Biochemist: The target is the DUF4369 domain-containing protein from a Weeksellaceae bacterium. Its site mixes phenylalanines and methionines with charged and polar side chains, across strands and loops. How does a 65-residue minibinder cover the greasy groups while satisfying the polar ones?

The target sequence is: MLKQLYIFLFSMALFTASAQKMEADGFILSISDVKSEKYKTEFFGRVQNITEHTGTYRIQKGGRQIATQKFTLMNMDGSPTLNFRTAQDTGNTLSYQPETKTFDFAGENHKARNTSNTENLILSGLLVYAKYLENNGE

The starting binder is: MSEEARALKEFIKNSIPESEKAAHDSLLDKIAADPSHLDNLDDEQMSIVSTLVPGLIMYRRKKNQ

The two are predicted to dock like this:
């Protein structure tokens, strides 16, 4: 009984503690505590089906932590939107364009580094956001 | 104009690149006036809606804090 409980809890920790990393352009980027859910929402009286991924992002460079906060990826019919929250409880939204493999962000189009899966798509958007933070002071 | 349409116009103003604001705003107006437009979106319009829907969800979450 107790042995089965520990194995079960260890397995649950693996599911809830999943993490992915990308090292690029001097940054060490990671996401953790990734959870996924599907739900419906109303948009002007029409039901929309959402697949949402949430978790924690971390940006490091030169051994220094630049930022850590929540992220949200919302996917509706294959057109993902990625949001990285800030300390001001606001967010920066990147719209992903699958046809060009680019993010629309801060008035520009940015190439995605790696779009091979959901985690790499999130990390590619995080690289765009990390560069933005570096270029816009901190 | 509904509260949700007003919130999305603010979202467009604050979060959408300048070169794309007109297209987002125009489609929002069409949908607010006649939601049946949601049944026949082309690829560009689907991309716009796929950005607006998360914008509205985030607004609703913030409003409920």
């Amino acid at each position: 009984m107790l042995k089965q409980l520990y194995i079960f809890l260890f397995s649950m920790a693996l599911f809830t503690a999943s993490a992915q990393k990308m090292e690029a352009d001097g940054f060490i980027l990671s996401i953790s505590d990734v959870k996924s859910e599907k739900y419906k929402t109303e948009f002007f009286g029409r039901v929309q089906n959402i697949t949402e991924h949430t978790g924690t992002y971390r940006i490091q460079k030169g051994g220094r932590q630049i930022a850590t906060q929540k992220f949200t990826l919302m996917n509706m019919d294959g057109s993902p939107t990625l949001n990285f929250r800030t300390a001001q409880d606001t967010g920066n939204t990147l719209s992903y364009q699958p046809e060009t493999k680019t993010f629309d962000f801060a008035g520009e189009n940015h190439k995605a580094r790696n779009t091979s899966n959901t985690e790499n798509l999130i990390l590619s958007g995080l690289l765009v956001y990390a560069k933005y933070l570096e270029n816009n002071g901190e | 104009m509904s509260e949700e349409a007003r919130a999305l116009k603010e979202f467009i103003k604050n979060s959408i690149p300048e070169s794309e604001k007109a297209a987002h705003d125009s489609l929002l107006d069409k949908i607010a006036a006649d939601p049946s437009h949601l049944d026949n979106l082309d690829d560009e319009q689907m991309s716009i809606v796929s950005t607006l829907v998360p914008g509205l969800i985030m607004y609703r979450r913030k409003k409920n804090q």

Structural biologist: Every verdict on binding here is a prediction drawn from a modelled interface, so neither structures nor outcomes are measured. At the start, the binder's first three helices gather around target F43 and F44, while its fourth lies across the strands. Each mutant is compared with the template, meaning the best design so far.

Biochemist: Does A5W reduce the binder's affinity for the target?

Structural biologist: No, predicted affinity stays about the same. Binder A5, in helix 1, only grazes target F44, and tryptophan finds no lasting contact despite its large ring. The template keeps alanine.

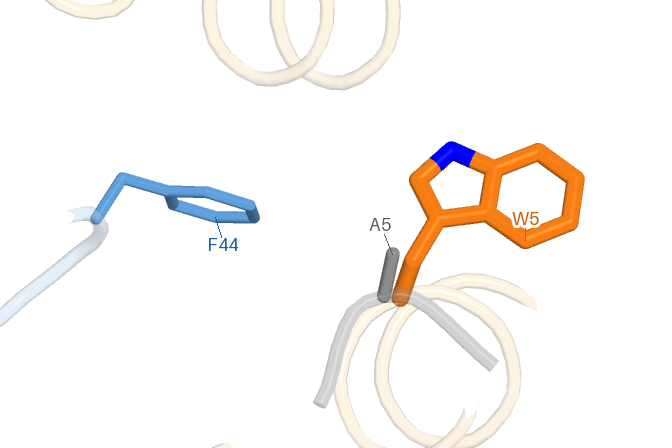
A5W near target F44, with the old side chain gray, the new one orange and the target blue. Only one of the repeated predictions is pictured each time, with dashes for its possible hydrogen bonds; a bond that most other predictions lack is treated as absent in the text.

Biochemist: How does S15D alter the interaction between binder and target?

Structural biologist: The predicted interaction is enhanced. Serine in helix 1 has no steady partner, whereas aspartate forms a salt bridge with target R85, rests against target G91 and hydrogen-bonds to its backbone. Reaching this patch plausibly helps, although hydrogen bonds along helix 4 also rearrange. S15D enters the template.

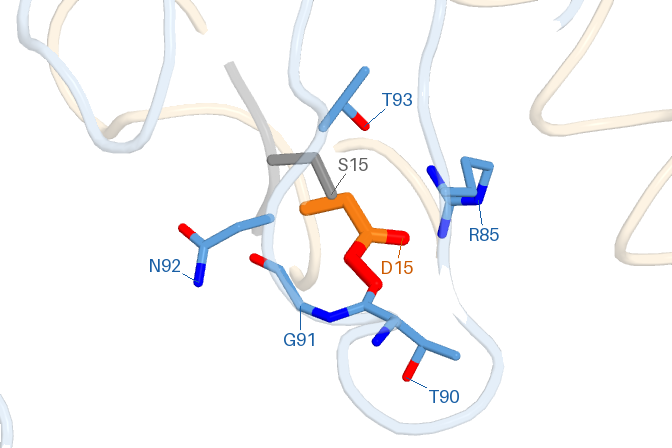
S15D with target R85, G91 and neighbouring residues.

Biochemist: How is the thermodynamic favourability of binding affected by I31L?

Structural biologist: It is essentially unaffected in the prediction. Either isomer sits against target F43 and F44 from helix 2, suggesting that both shapes supply suitable hydrocarbon surface. Binder A5 and A32 lose touch with target F44 at no evident cost. I31 stays.

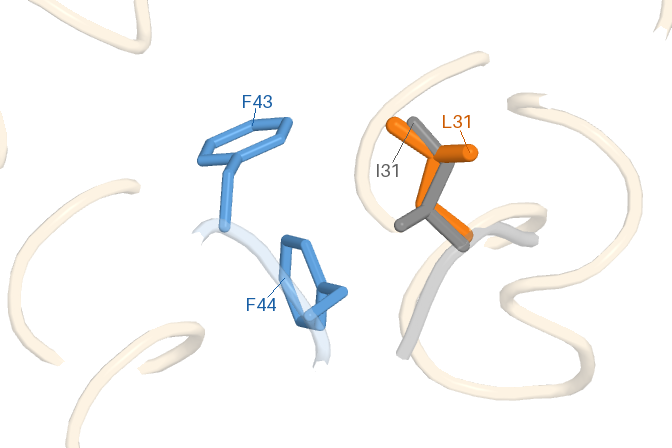
I31L beside target F43 and F44.

Biochemist: Does A5V lower the affinity?

Structural biologist: No, it leaves the computed affinity much as it is. In this template binder A5 already rests on target F44, and valine does likewise, while some contacts elsewhere drop away. Extra bulk seems to buy nothing here, so alanine remains.

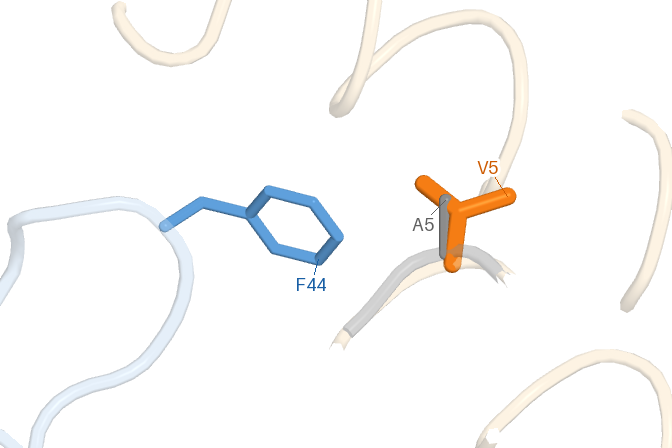
A5V next to target F44.

Biochemist: What does L38A do to the interaction?

Structural biologist: It leaves the modelled interaction about the same. Leucine in helix 3 lies against target F43 and R46, and alanine reaches neither. Binder L56 also loses target F43. Perhaps the remaining neighbours cover that ring well enough. The template retains L38.

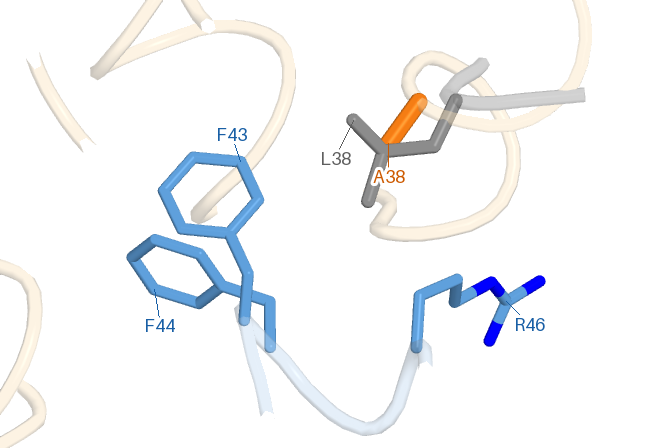
L38A with target F43, F44 and R46.

Biochemist: How does L8M affect the favourability of binding?

Structural biologist: It is predicted to be practically unchanged. Leucine in helix 1 touches target F43 and F44, while methionine keeps only F43. A flexible hydrophobic chain appears to be an adequate substitute, but it is not adopted.

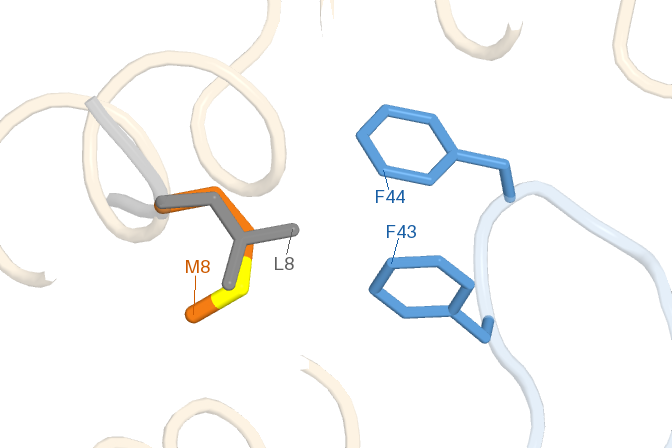
L8M alongside target F43 and F44.

Biochemist: Does P54F reduce the affinity?

Structural biologist: No, it raises the predicted affinity. Proline in helix 4 contacts target M74 and N83. Phenylalanine keeps those and extends to target R85, while binder M46 gains contact with target M76, G78 and P80. The benefit may come from fuller hydrophobic packing, or from restoring the backbone hydrogen-bond donor that proline denies a helix. P54F is carried forward.

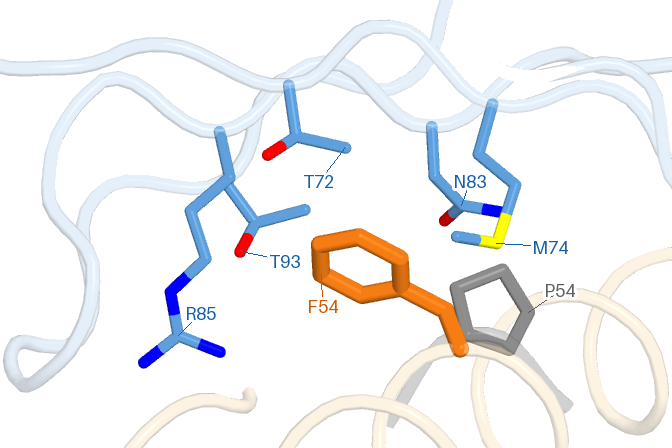
P54F among target T72, M74, N83, R85 and T93.

Biochemist: How does P35L change the interaction?

Structural biologist: The predicted interaction is greatly diminished. Binder P35, in helix 3, sits against target F44. With leucine, the binder cannot be placed reliably on the target, so there are no new contacts to interpret. Proline's compact, rigid ring may set the local shape, and the template keeps it.

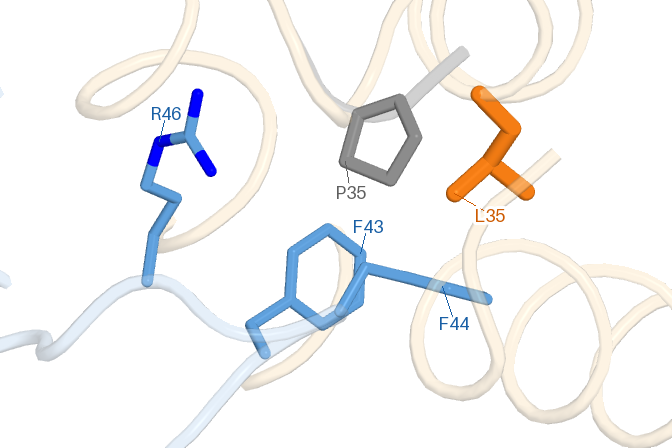
P35L laid onto the earlier design's pose, with target F43, F44 and R46.

Biochemist: What happens to the favourability of binding with D15L?

Structural biologist: It stays about level in the prediction. Aspartate's salt bridge to target R85 and hydrogen bond to target G91 disappear, and leucine merely brushes target R85 and T93. That argues against charge alone explaining the earlier gain, though the contacts do not show how leucine compensates. D15 stays.

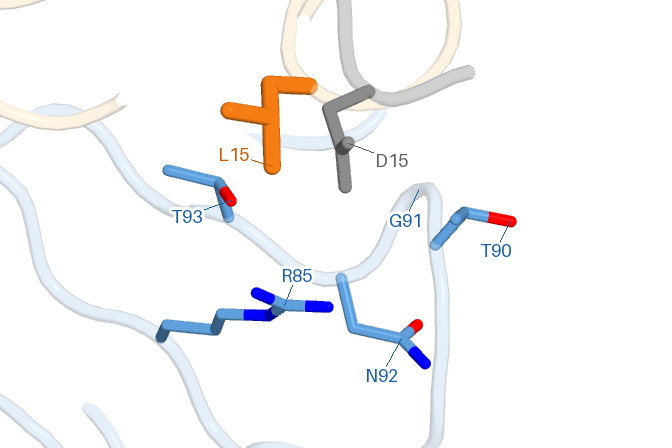
D15L near target R85, G91 and T93.

Biochemist: Does S50V weaken the binder's affinity?

Structural biologist: Yes, it reduces the predicted affinity. Serine in helix 4 touches target M76 and hydrogen-bonds to target N83. Valine contacts target M76 and S79 but has no hydroxyl, and binder M46 loses target M76 and G78. New contacts around target F105 to G107 apparently fail to make up for this. The spot seems to suit a small polar group, and S50 is retained.

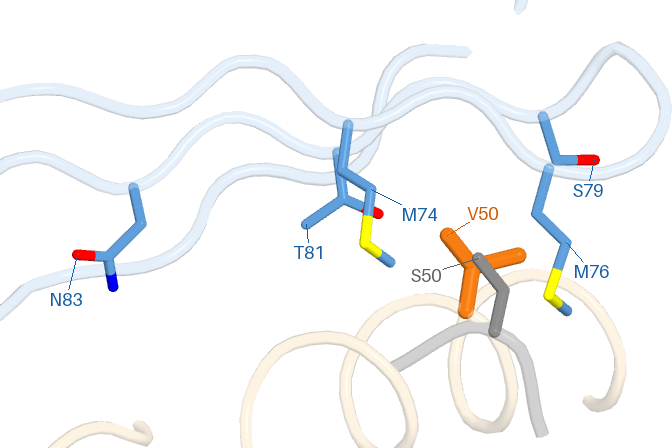
S50V with target M74, M76, S79, T81 and N83.

Biochemist: How does D15Q alter the interaction?

Structural biologist: It leaves the computed interaction essentially unaltered. Glutamine replaces the salt bridge to target R85 with a hydrogen bond and gives up target G91. A neutral side chain again seems sufficient, although the template continues with aspartate.

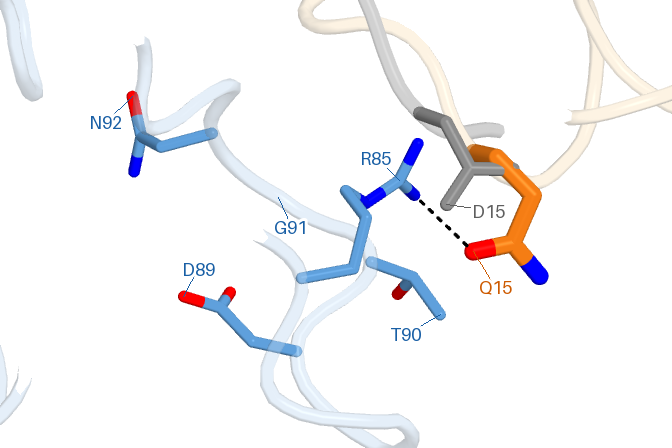
D15Q beside target R85 and the loop from D89 to N92.

Biochemist: How is the favourability of binding affected by I16V?

Structural biologist: It goes up in the prediction. Neither isoleucine nor valine at this binder loop position makes a steady target contact, so the contacts do not explain the gain. The smaller side chain might let the loop settle differently, but that is conjecture. I16V joins the template.

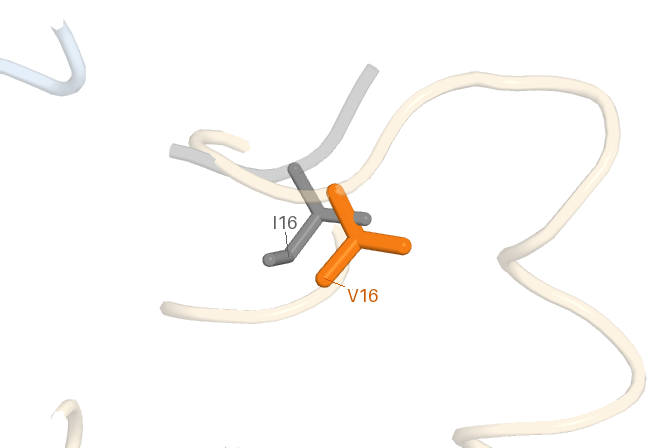
I16V, with no target residue close enough to be drawn.

Biochemist: Does T51N reduce the affinity?

Structural biologist: Yes, predicted affinity falls sharply. Threonine in helix 4 only skims target N83, and asparagine skims target N83 and T93. Elsewhere, binder S47 loses target P80, while binder E4 and A5 pick up target F44. These shifts hardly explain so large a loss, though asparagine may suit the helix less well. T51 stays.

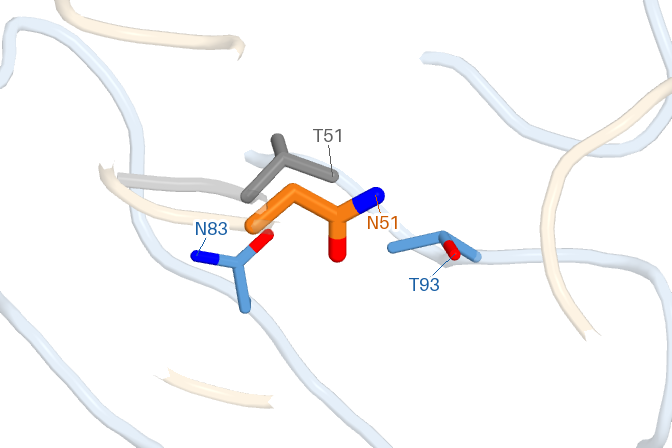
T51N near target N83 and T93.

Biochemist: What effect does D43Y have on the interaction?

Structural biologist: The modelled interaction is diminished. Binder D43, in helix 4, scarcely reaches target P80. Tyrosine lies against target Q97 and P98 and hydrogen-bonds to Q97, and other contacts appear around target F105 to G107. However, binder I31 loses target F43, and binder M46 loses target M76 and G78. The new contacts may draw the binder out of a better fit. The mutation is dropped.

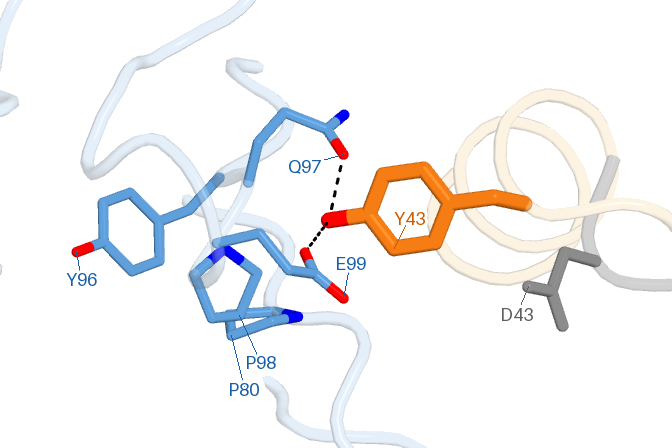
D43Y with target P80 and Y96 to E99.

Biochemist: How does the favourability of binding respond to R61L?

Structural biologist: It is predicted to go down steeply. Arginine in helix 4 hydrogen-bonds to target Y39 and forms a salt bridge with target E52. Leucine, shorter and uncharged, holds on to nothing, and binder I31 and M46 also lose contacts. Those polar links probably anchor this end of the helix, and R61 remains.

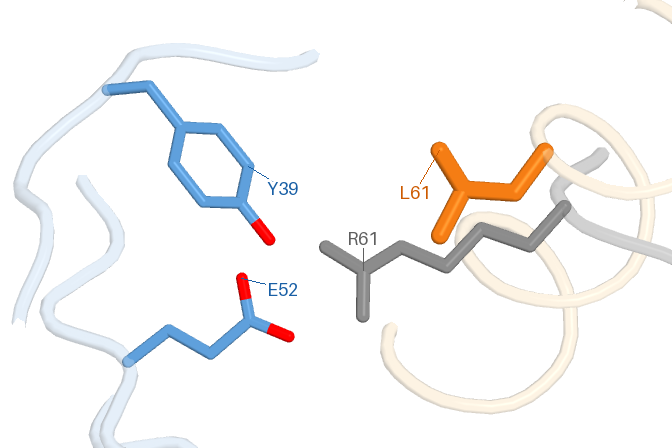
R61L beside target Y39 and E52.

Biochemist: Does F54I cost the binder affinity?

Structural biologist: No, expected affinity is about the same. Phenylalanine in this template touches target T72, M74, N83 and R85. Isoleucine keeps M74 and N83, while binder S50 loses its hydrogen bond to target N83. An aromatic ring therefore seems unnecessary, and a sizeable hydrophobic residue in place of proline may be enough. F54 is kept.

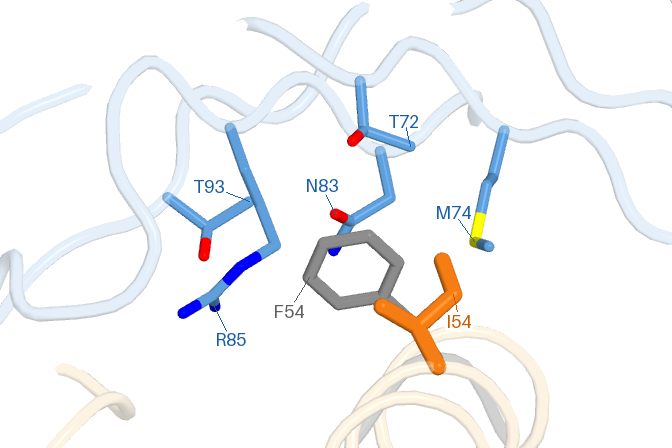
F54I among target T72, M74, N83, R85 and T93.

Biochemist: How does S50V alter the interaction now that the template carries V16?

Structural biologist: The predicted interaction is greatly diminished. Serine here hydrogen-bonds to target S79 and N83, whereas valine keeps only the contact with target M76. Binder M46 also comes away from target M76, G78 and P80. Since F54I tolerates losing the bond to target N83, that bond is unlikely to be the whole reason, and valine's branched bulk may also disturb the fit against the target loop. Serine stays.

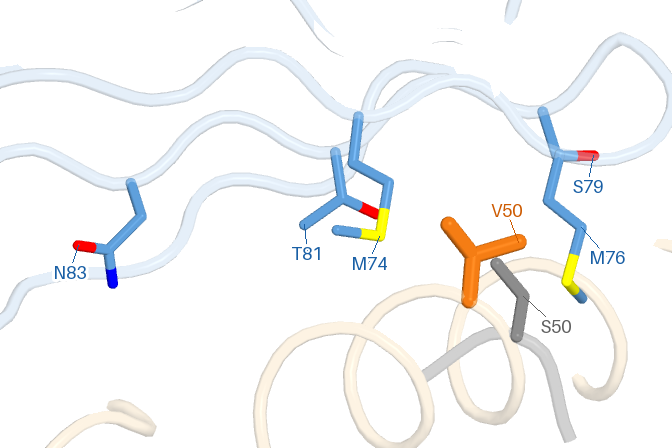
S50V in the V16 template, with target M74, M76, S79, T81 and N83.

Biochemist: Which design comes out best overall?

Structural biologist: The one carrying S15D, I16V and P54F. It is predicted to bind far better than the starting binder, and its interface is modelled with confidence.

Its sequence is: MSEEARALKEFIKNDVPESEKAAHDSLLDKIAADPSHLDNLDDEQMSIVSTLVFGLIMYRRKKNQ

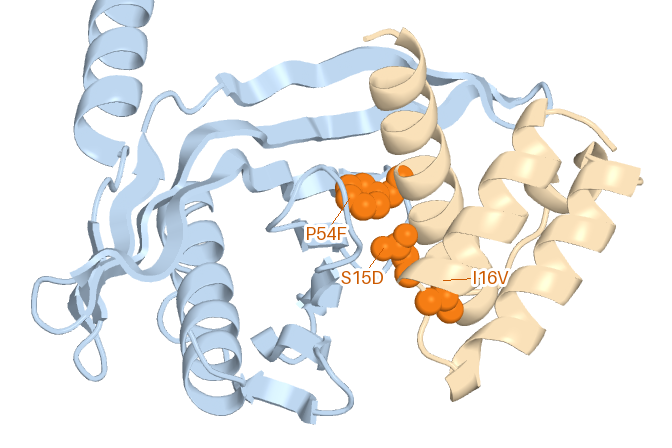
The whole final complex, with the target pale blue, the binder pale orange and the side chains that differ from the start as orange spheres.

Biochemist: So what does this target want from a binder?

Structural biologist: The predictions favour a hydrophobic cradle for target F43 and F44, made by binder L8, L28, I31, A32, P35 and L38, together with V49, L52, V53 and L56. It tolerates the mutations tried at 8, 31 and 38, but larger side chains at nearby position 5 add nothing, and position 35 is best left as proline.

Helix 4 carries most of the remaining interface. Here the predictions favour a small, polar serine at 50, threonine at 51, a substantial hydrophobic residue at 54 over target M74, and arginine at 61 facing target Y39 and E52. Elsewhere in the binder, aspartate at 15 improves on serine, with glutamine or leucine doing about as well, and valine is preferred to isoleucine at 16 without any steady target contact.

The changes to avoid, on these predictions, are leucine at 35 or 61, valine at 50, asparagine at 51 and tyrosine at binder position 43. Extra contacts at the rim appear to be a poor trade when binder M46 loses its seat on target M76 and the adjoining loop.